Scientist: What surface of the target does this nanobody cover?

Colleague: A largely helical patch of an Andreprevotia protein with an antitoxin Xre/MbcA/ParS-like toxin-binding domain, where acidic side chains lie beside hydrophobic ones. All structures and binding effects here are computed, reflecting how a model judges the interface, and none is measured.

Scientist: I number each chain sequentially, without an antibody scheme.

The target is: MAHHLKILRIAQELDEQLADQPELRAELMMLAENAPHELLPWLNVVEHAESVLGDLHSAVAWFRNPESTLNGATPASLLYQPDGVELAQTILTKMQQKKRF

The starting nanobody is: QVQLVESGGGLVQAGGSLRLSCAASGFTVSSARMWWYRQAPGKEREWVAAIAYDRGSTWYADSVKGRFTISRDNAKNTVYLQMNSLKPEDTAVYYCNVRLLEGGQGVQNYWGQGTQVTVSA

This is the structural model for those sequences.
């Protein structure tokens, strides 16, 4: 129940920000509708990103834009890698640590 | 270069079985989500089955659940679709599909040429 509503809100934000990446958008929608368990670890990633970056809009912007620690690939591209959740979480943890004084 | 080649289609009577193969090259099937789709005459292409790269979790469209099984053989770099209890409604061209991240090119979507399955009443 709560996971479904969270996925829907994330999907709406992605729909707004992924107009130029229709294949990624389609994959996420297909997984959300047909295999939502594949997305559960990514919900945790988005929640972590929201915590580090301040809001959902900023988290999705991080997810879809080039990431320097990925040599210009986007965090979204990690959806297509087996260790992608772990790599995404590692990036966010390091960003969080660098924000301290 | 990525290629997907489907085989194993044919003509079969209702209630029969077929096993489709998707031989992959240019990437490792265990490292990608692999999908089967089908397209019946005059209809849109529709999703049938998928297998995850991690532990190989599988998902099926409601219309085939309990009758079809997707699997893979990592040593042969091949994905299979076992189709049992076939119905005339299963008549279609069957395609395997993969989406891969290819460096700065982004996500690329690959399809095989398809294999025809015809189920007679």
């Amino acid at each position: 129940m709560a996971h479904h509503l969270k996925i829907l809100r994330i999907a709406q934000e992605l729909d707004e920000q992924l107009a130029d990446q229709p294949e990624l958008r389609a994959e996420l929608m297909m997984l959300a509708e047909n295999a939502p368990h594949e997305l559960l670890p990514w919900l945790n990633v988005v929640e972590h990103a929201e915590s580090v970056l301040g809001d959902l809009h900023s988290a999705v912007a991080w997810f879809r834009n080039p990431e320097s620690t990925l040599n210009g690939a986007t965090p979204a591209s990690l959806l297509y890698q087996p260790d992608g959740v772990e790599l995404a979480q590692t990036i966010l943890t390091k960003m969080q640590q660098k924000k301290r004084f | 270069q990525v290629q997907l080649v489907e085989s194993g289609g044919g003509l079969v009577q209702a209630g029969g079985s077929l096993r489709l193969s998707c031989a992959a090259s240019g990437f490792t099937v265990s490292s990608a989500r692999m999908w089967w789709y089908r397209q019946a005459p005059g209809k849109e292409r529709e999703w049938v089955a998928a297998i995850a790269y991690d532990r190989g979790s599988t998902w099926y469209a409601d219309s085939v659940k309990g009758r079809f099984t997707i699997s893979r053989d990592n040593a042969k770099n091949t994905v299979y679709l076992q189709m049992n209890s076939l119905k005339p409604e299963d008549t279609a061209v069957y395609y395997c599909n993969v989406r891969l991240l290819e460096g700065g090119q982004g996500v690329q979507n690959y399809w095989g040429q398809g294999t025809q399955v015809t189920v007679s009443a």

We mutate the binder, comparing each variant with the parent, the best design so far. Take p.Arg99Asp with p.Leu101Phe, in CDR3. Arg99 forms a salt bridge with target Glu27 and touches Tyr80, while Leu101 meets target Ser77. Stronger or weaker?

Colleague: Predicted far weaker, with no reliable pose. Aspartate probably repels Glu27, though either mutation could contribute.

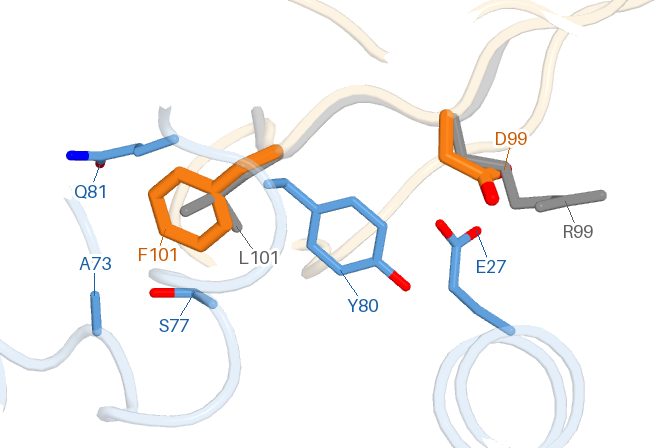
Mutations p.Arg99Asp and p.Leu101Phe near target Glu27, Ser77 and Tyr80, with old side chains gray, new ones orange and target residues blue. Dashes in these pictures mark polar contacts in a single prediction; the text counts only contacts that most of the models share.

Scientist: With p.Ala52His and p.Val107Tyr, Ala52 in CDR2 grazes target Glu38, and Val107 in CDR3 rests against target Tyr80. Gain, loss or neutral?

Colleague: A predicted loss. The placement is uncertain, but tyrosine may be too bulky at 107.

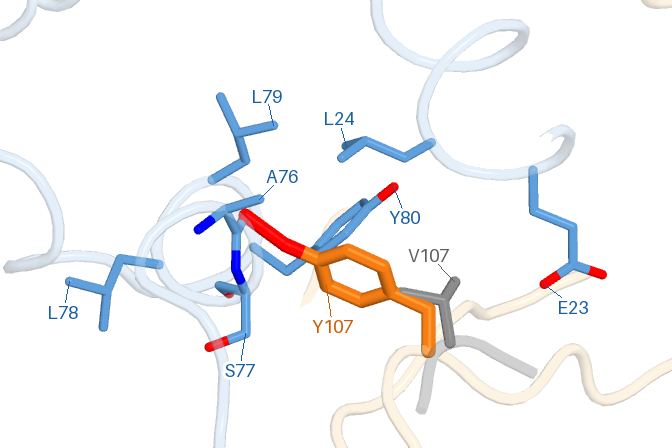
Mutation p.Val107Tyr near target Glu23, Leu24 and Tyr80.

Scientist: Consider p.Arg33Met with p.Val107Arg. Arg33, in CDR1, pairs with target Glu27 and Glu38, touches Leu31 and hydrogen-bonds to Leu79's backbone. Is binding gained or reduced?

Colleague: Sharply reduced in the prediction, without a dependable pose. Methionine cannot supply those polar bonds, which may be part of it.

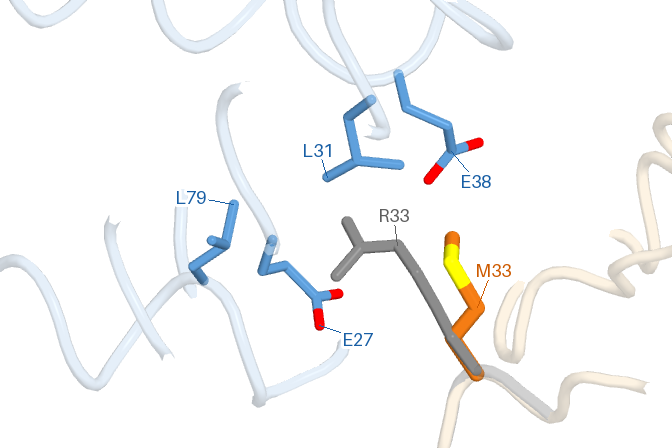
Mutation p.Arg33Met near target Glu27, Leu31, Glu38 and Leu79.

Scientist: Would binding stay the same with p.Arg99Tyr and p.Asn109Tyr? Arg99 holds target Glu27, and Asn109 has no steady partner.

Colleague: No, it is expected to fall steeply. No clear pose emerges, so contacts cannot tell us which tyrosine matters.

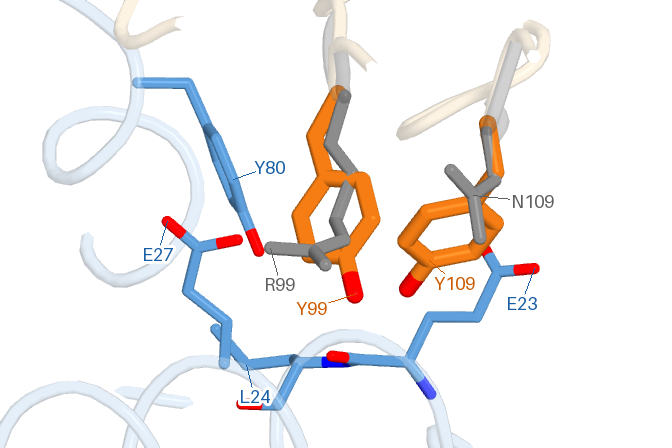
Mutations p.Arg99Tyr and p.Asn109Tyr near target Glu23, Glu27 and Tyr80.

Scientist: What is the net effect of p.Tyr53Arg with p.Leu101Trp? Tyr53, in CDR2, touches target Gln81 and Pro82 and hydrogen-bonds to the Leu79 and Gln81 backbones. Leu101 meets Ser77.

Colleague: A predicted net gain, making this the parent. Arg53 forms a salt bridge with target Glu38 and still bonds to Gln81's backbone. Trp101 spreads across target Leu70, Ser77, Leu78, Tyr80 and Gln81, hydrogen-bonding to Ser77 and, backbone to backbone, Tyr80. The broader ring and the charge pair could both help.

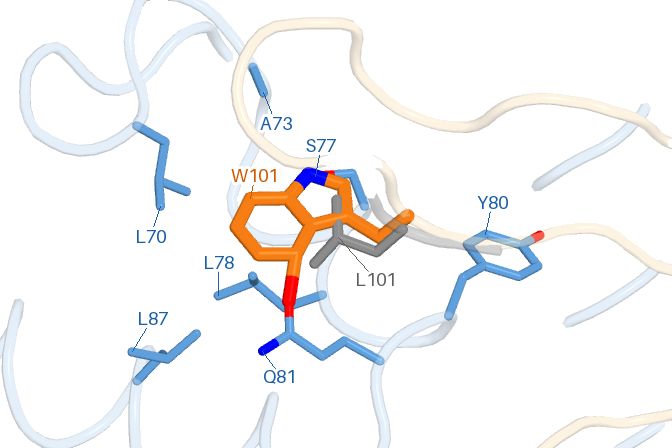
Mutation p.Leu101Trp near target Leu70, Ser77, Leu78, Tyr80 and Gln81.

Scientist: Take p.Ser31Thr, p.Trp35Tyr and p.Arg99Tyr. In CDR1, Ser31 touches target Pro82, and Trp35 lies against target Glu27 and Met30. Arg99 still pairs with Glu27. Stronger or weaker?

Colleague: Predicted weaker. Thr31 only brushes Pro82, and Tyr99 keeps Tyr80 without the salt bridge. Tyr35 hydrogen-bonds to Glu27 but leaves Met30, so lost hydrophobic cover may contribute.

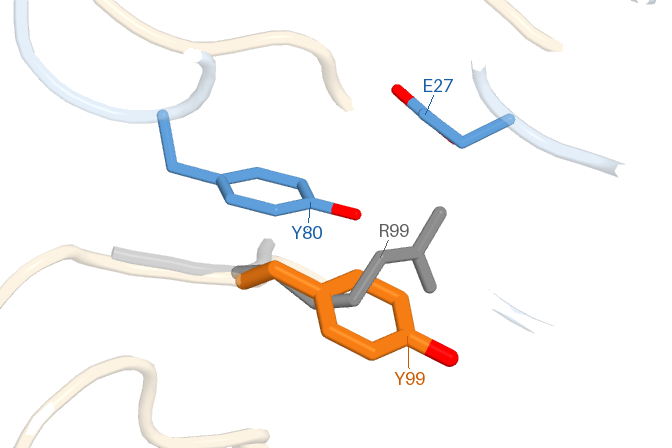
Mutation p.Arg99Tyr near target Glu27 and Tyr80.

Scientist: How would you label p.Arg53Phe with p.Arg99Tyr? They replace the arginines paired with target Glu38 and Glu27, respectively.

Colleague: A computed gain, and the new parent. Phe53 lies against target Tyr80, Gln81 and Pro82, and Tyr99 against Glu23 and Glu27. Binder Trp35 gains a hydrogen bond to Glu27 and touches target Leu31, while framework Tyr37 reaches Met30. This packing apparently outweighs the lost salt bridges and Trp101's reduced reach. Tyr99's value seems to depend on the mutations accompanying it.

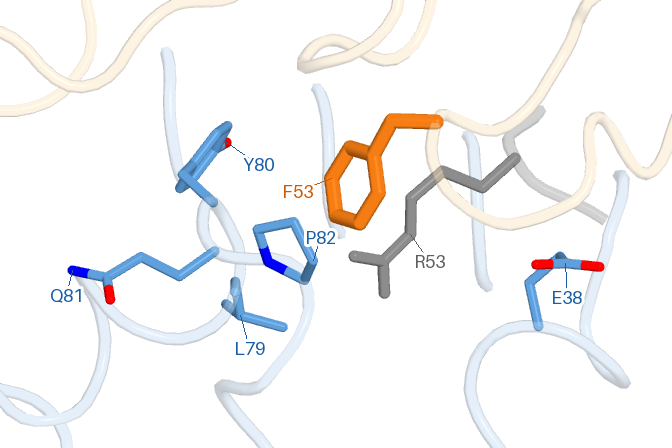
Mutation p.Arg53Phe near target Glu38, Tyr80, Gln81 and Pro82.

Scientist: Is binding gained or reduced with p.Val107Arg and p.Gln108Ala? Val107 now nestles among target Glu23, Leu24 and Tyr80, and Gln108 skims Glu23.

Colleague: Greatly reduced, the model predicts, leaving the pose unresolved. Despite the nearby acid, that niche may prefer a compact hydrophobic residue.

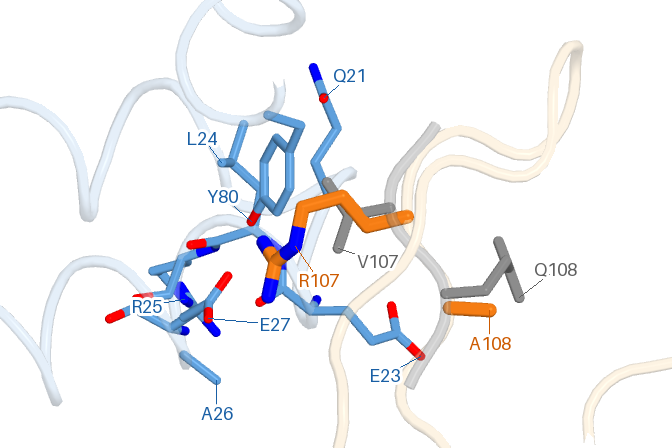
Mutations p.Val107Arg and p.Gln108Ala near target Glu23, Leu24 and Tyr80.

Scientist: Would p.Ser31Thr, p.Ala52Phe and p.Gln105Lys leave binding the same? Ser31 and Gln105 lack steady contacts, and Ala52 hardly reaches target Glu38.

Colleague: No, it is predicted to increase, so all three carry forward. Phe52 covers target Leu31, Ala35 and Glu38. Binder Arg55 gains a salt bridge and Trp59 a hydrogen bond to Glu38, though Phe53 leaves Tyr80 and Gln81. Thr31 makes only glancing contact and Lys105 nothing steady, so Phe52 filling space is the likeliest cause, although it is not isolated.

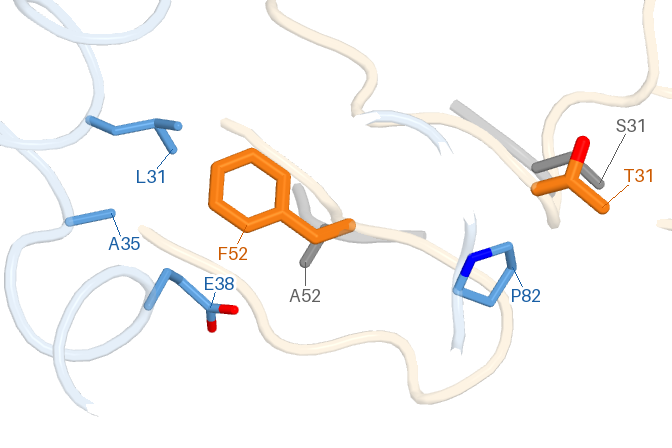
Mutations p.Ala52Phe and p.Ser31Thr near target Leu31, Ala35, Glu38 and Pro82.

Scientist: What is the net effect of p.Thr31Gly, p.Arg33Tyr and p.Phe53Tyr? Thr31 brushes target Tyr80 and Pro82, Arg33 holds Glu27, Leu31 and Leu79, and Phe53 rests on Pro82.

Colleague: A large predicted net loss, with no trustworthy pose. Removing the positive charge facing Glu27 is one plausible cause.

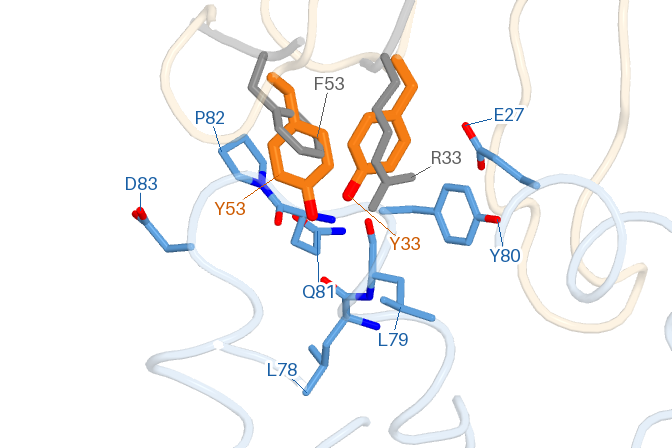
Mutations p.Arg33Tyr and p.Phe53Tyr near target Glu27, Leu79 and Pro82.

Scientist: Stronger or weaker with p.Arg33His and p.Val107Met? Arg33 links target Glu27 and Leu79, and Val107 sits by Leu24 and Tyr80.

Colleague: Predicted much weaker, and the placement is unclear. Histidine is shorter and mostly neutral, while methionine may overfill valine's niche.

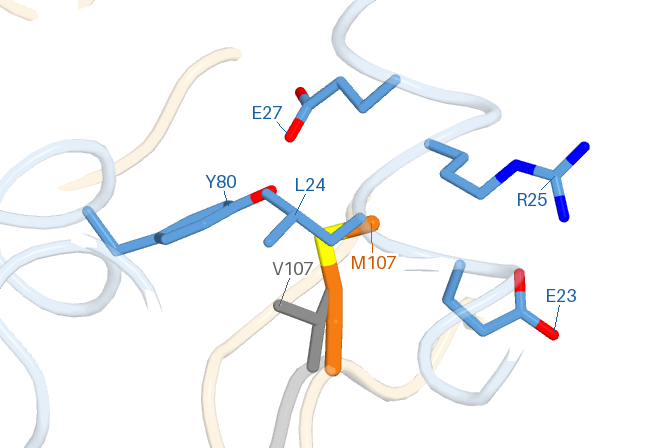
Mutation p.Val107Met near target Glu23, Leu24 and Tyr80.

Scientist: Gain, loss or neutral for p.Arg33Lys with p.Ser57Gln? Arg33 pairs with target Glu27, and Ser57 hydrogen-bonds to target Glu38.

Colleague: A heavy computed loss, with no settled pose. Lysine keeps the charge but perhaps cannot bridge Glu27 and Leu79 as arginine's forked tip does. Glutamine might also crowd Glu38.

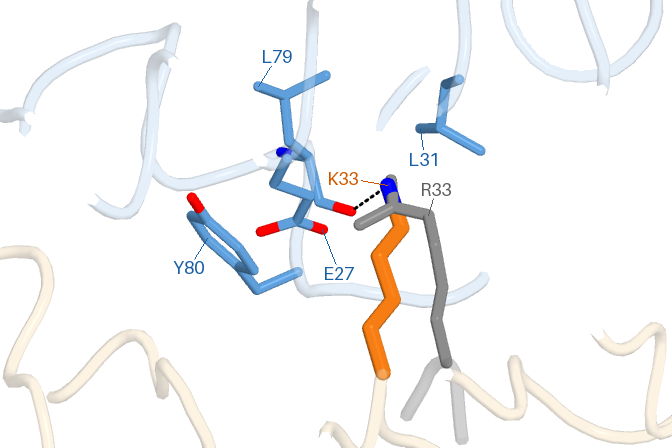
Mutation p.Arg33Lys near target Glu27, Leu31 and Leu79.

Scientist: Is binding gained or reduced with p.Thr31Ser, p.Arg33Ala and p.Tyr99Ala? Thr31 skims target Pro82, Arg33 and Tyr99 both meet Glu27, and Tyr99 also touches Glu23.

Colleague: Predicted to be much reduced, with no credible pose. The alanines probably strip away much of the grip around Glu27.

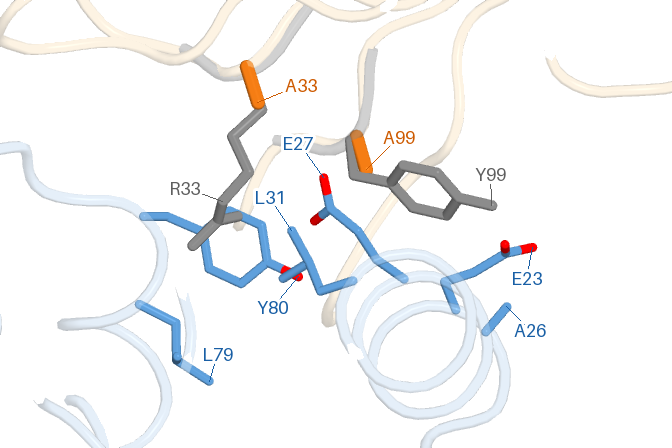
Mutations p.Tyr99Ala and p.Arg33Ala near target Glu23, Glu27 and Leu79.

Scientist: Would binding stay the same with p.Phe53Tyr and p.Asn109His? Phe53 touches target Pro82, and Asn109 now touches target Glu23.

Colleague: No, it is expected to drop markedly. The pose is uncertain, and contacts don't explain it, since the starting design accommodates Tyr53.

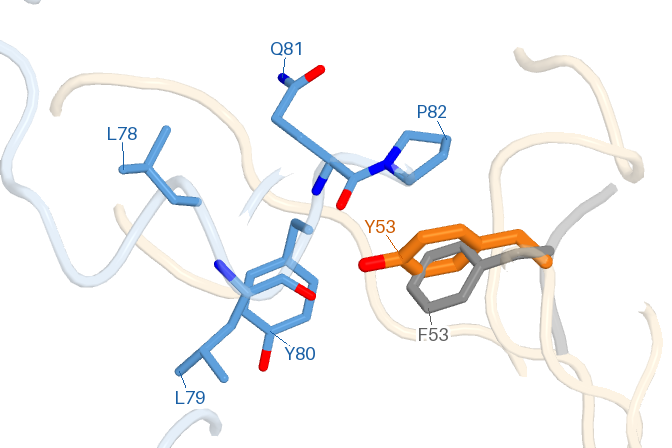
Mutation p.Phe53Tyr near target Leu79, Gln81 and Pro82.

Scientist: What is the net effect of p.Phe52Tyr with p.Tyr99Lys? Phe52 covers target Leu31, Ala35 and Glu38, and Tyr99 lies along Glu23 and Glu27.

Colleague: A large modelled net loss, without a firm pose. The added hydroxyl may fit poorly at 52, and lysine lacks tyrosine's flat packing surface.

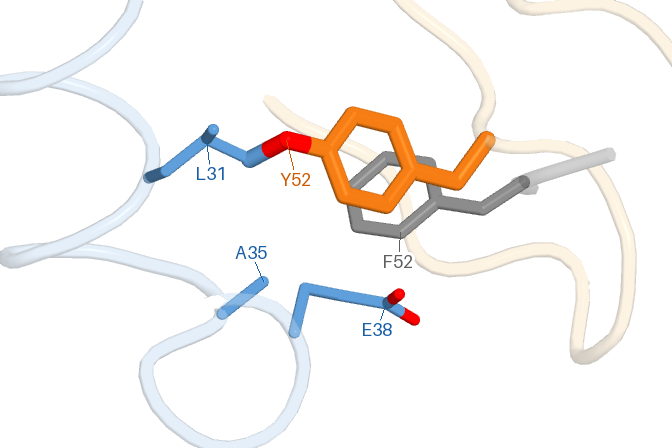
Mutation p.Phe52Tyr near target Leu31, Ala35 and Glu38.

Scientist: Take p.Phe52Thr, p.Phe53Tyr and p.Tyr99Lys, replacing the rings against target Leu31, Pro82 and Glu27, respectively. Stronger or weaker?

Colleague: Predicted far weaker. Thr52 hydrogen-bonds to target Glu38 but leaves Leu31 and Ala35, Tyr53 keeps Pro82, and Lys99 pairs with Glu27. Binder Trp35 loses its Glu27 hydrogen bond and target Leu31, and Tyr37 loses Met30. The new polar bonds seem not to repay that packing.

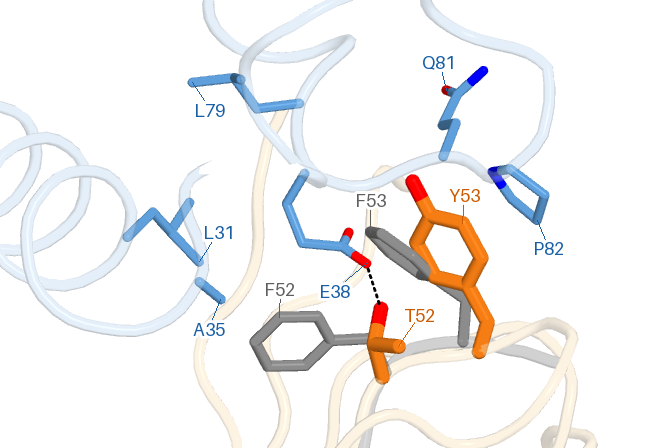
Mutations p.Phe53Tyr and p.Phe52Thr near target Leu31, Glu38 and Pro82.

Scientist: How would you label p.Phe53Leu with p.Leu100Ile? Phe53 leans on target Pro82, and Leu100 grazes target Tyr80.

Colleague: A large predicted loss, with the pose in doubt. Proline may favor an aromatic face here, or isoleucine's branching may disturb CDR3.

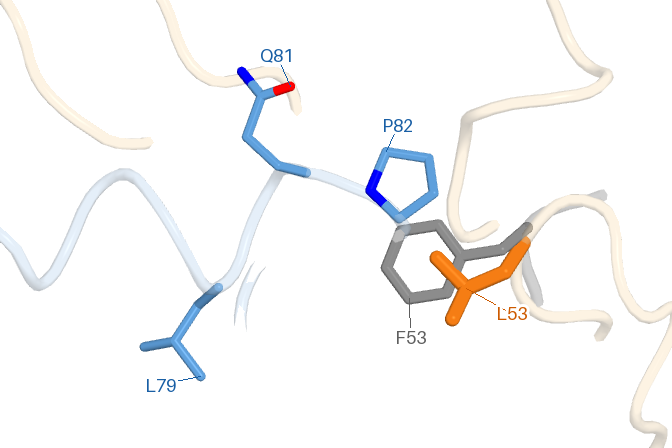
Mutation p.Phe53Leu near target Leu79, Gln81 and Pro82.

Scientist: Is binding gained or reduced with p.Tyr99Arg and p.Trp101Tyr? Tyr99 meets target Glu23 and Glu27, and Trp101 covers target Ala76, Ser77 and Tyr80.

Colleague: Strongly reduced in the prediction. Arg99 forms salt bridges with both glutamates, but Tyr101 touches Ala73 and Ser77 without Tyr80, and binder Trp35 loses target Glu27 and Leu31. Again, charge pairs apparently cannot make up for lost aromatic packing.

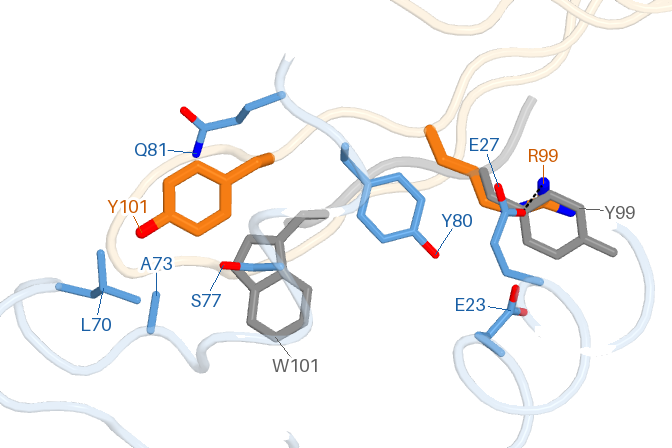
Mutations p.Trp101Tyr and p.Tyr99Arg near target Glu23, Glu27, Ser77 and Tyr80.

Scientist: Which design is best overall?

Colleague: The current parent, carrying p.Ser31Thr, p.Ala52Phe, p.Tyr53Phe, p.Arg99Tyr, p.Leu101Trp and p.Gln105Lys. It is predicted to bind far better than the start, with a confidently modelled interface.

Its sequence is: QVQLVESGGGLVQAGGSLRLSCAASGFTVSTARMWWYRQAPGKEREWVAAIFFDRGSTWYADSVKGRFTISRDNAKNTVYLQMNSLKPEDTAVYYCNVYLWEGGKGVQNYWGQGTQVTVSA

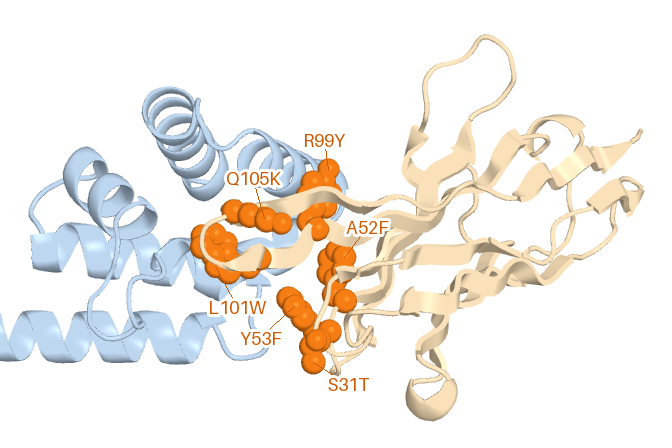
The final complex, with the target pale blue, the binder pale orange and side chains differing from the start as orange spheres.

Scientist: So what does this target want from a binder?

Colleague: The predictions favor broad aromatic packing around a polar anchor. Binder Arg33 links target Glu27 to Leu79's backbone, and every variant replacing it fares far worse. Trp35, Tyr37 and Trp47 cover target Met30. Phe52 fills the space by target Leu31 and Ala35, Phe53 meets Pro82, Tyr99 lies along Glu23 and Glu27, and Trp101 spans Ala76, Ser77 and Tyr80. Compact Val107 suits target Leu24 and Tyr80, while Arg55, Ser57 and Trp59 give Glu38 polar partners.

They disfavor an acid at 99, longer or bulkier side chains at 107, and trading the established rings for smaller or charged residues merely to gain polar bonds. Because the mutations always come in combination, each single-position preference remains an inference.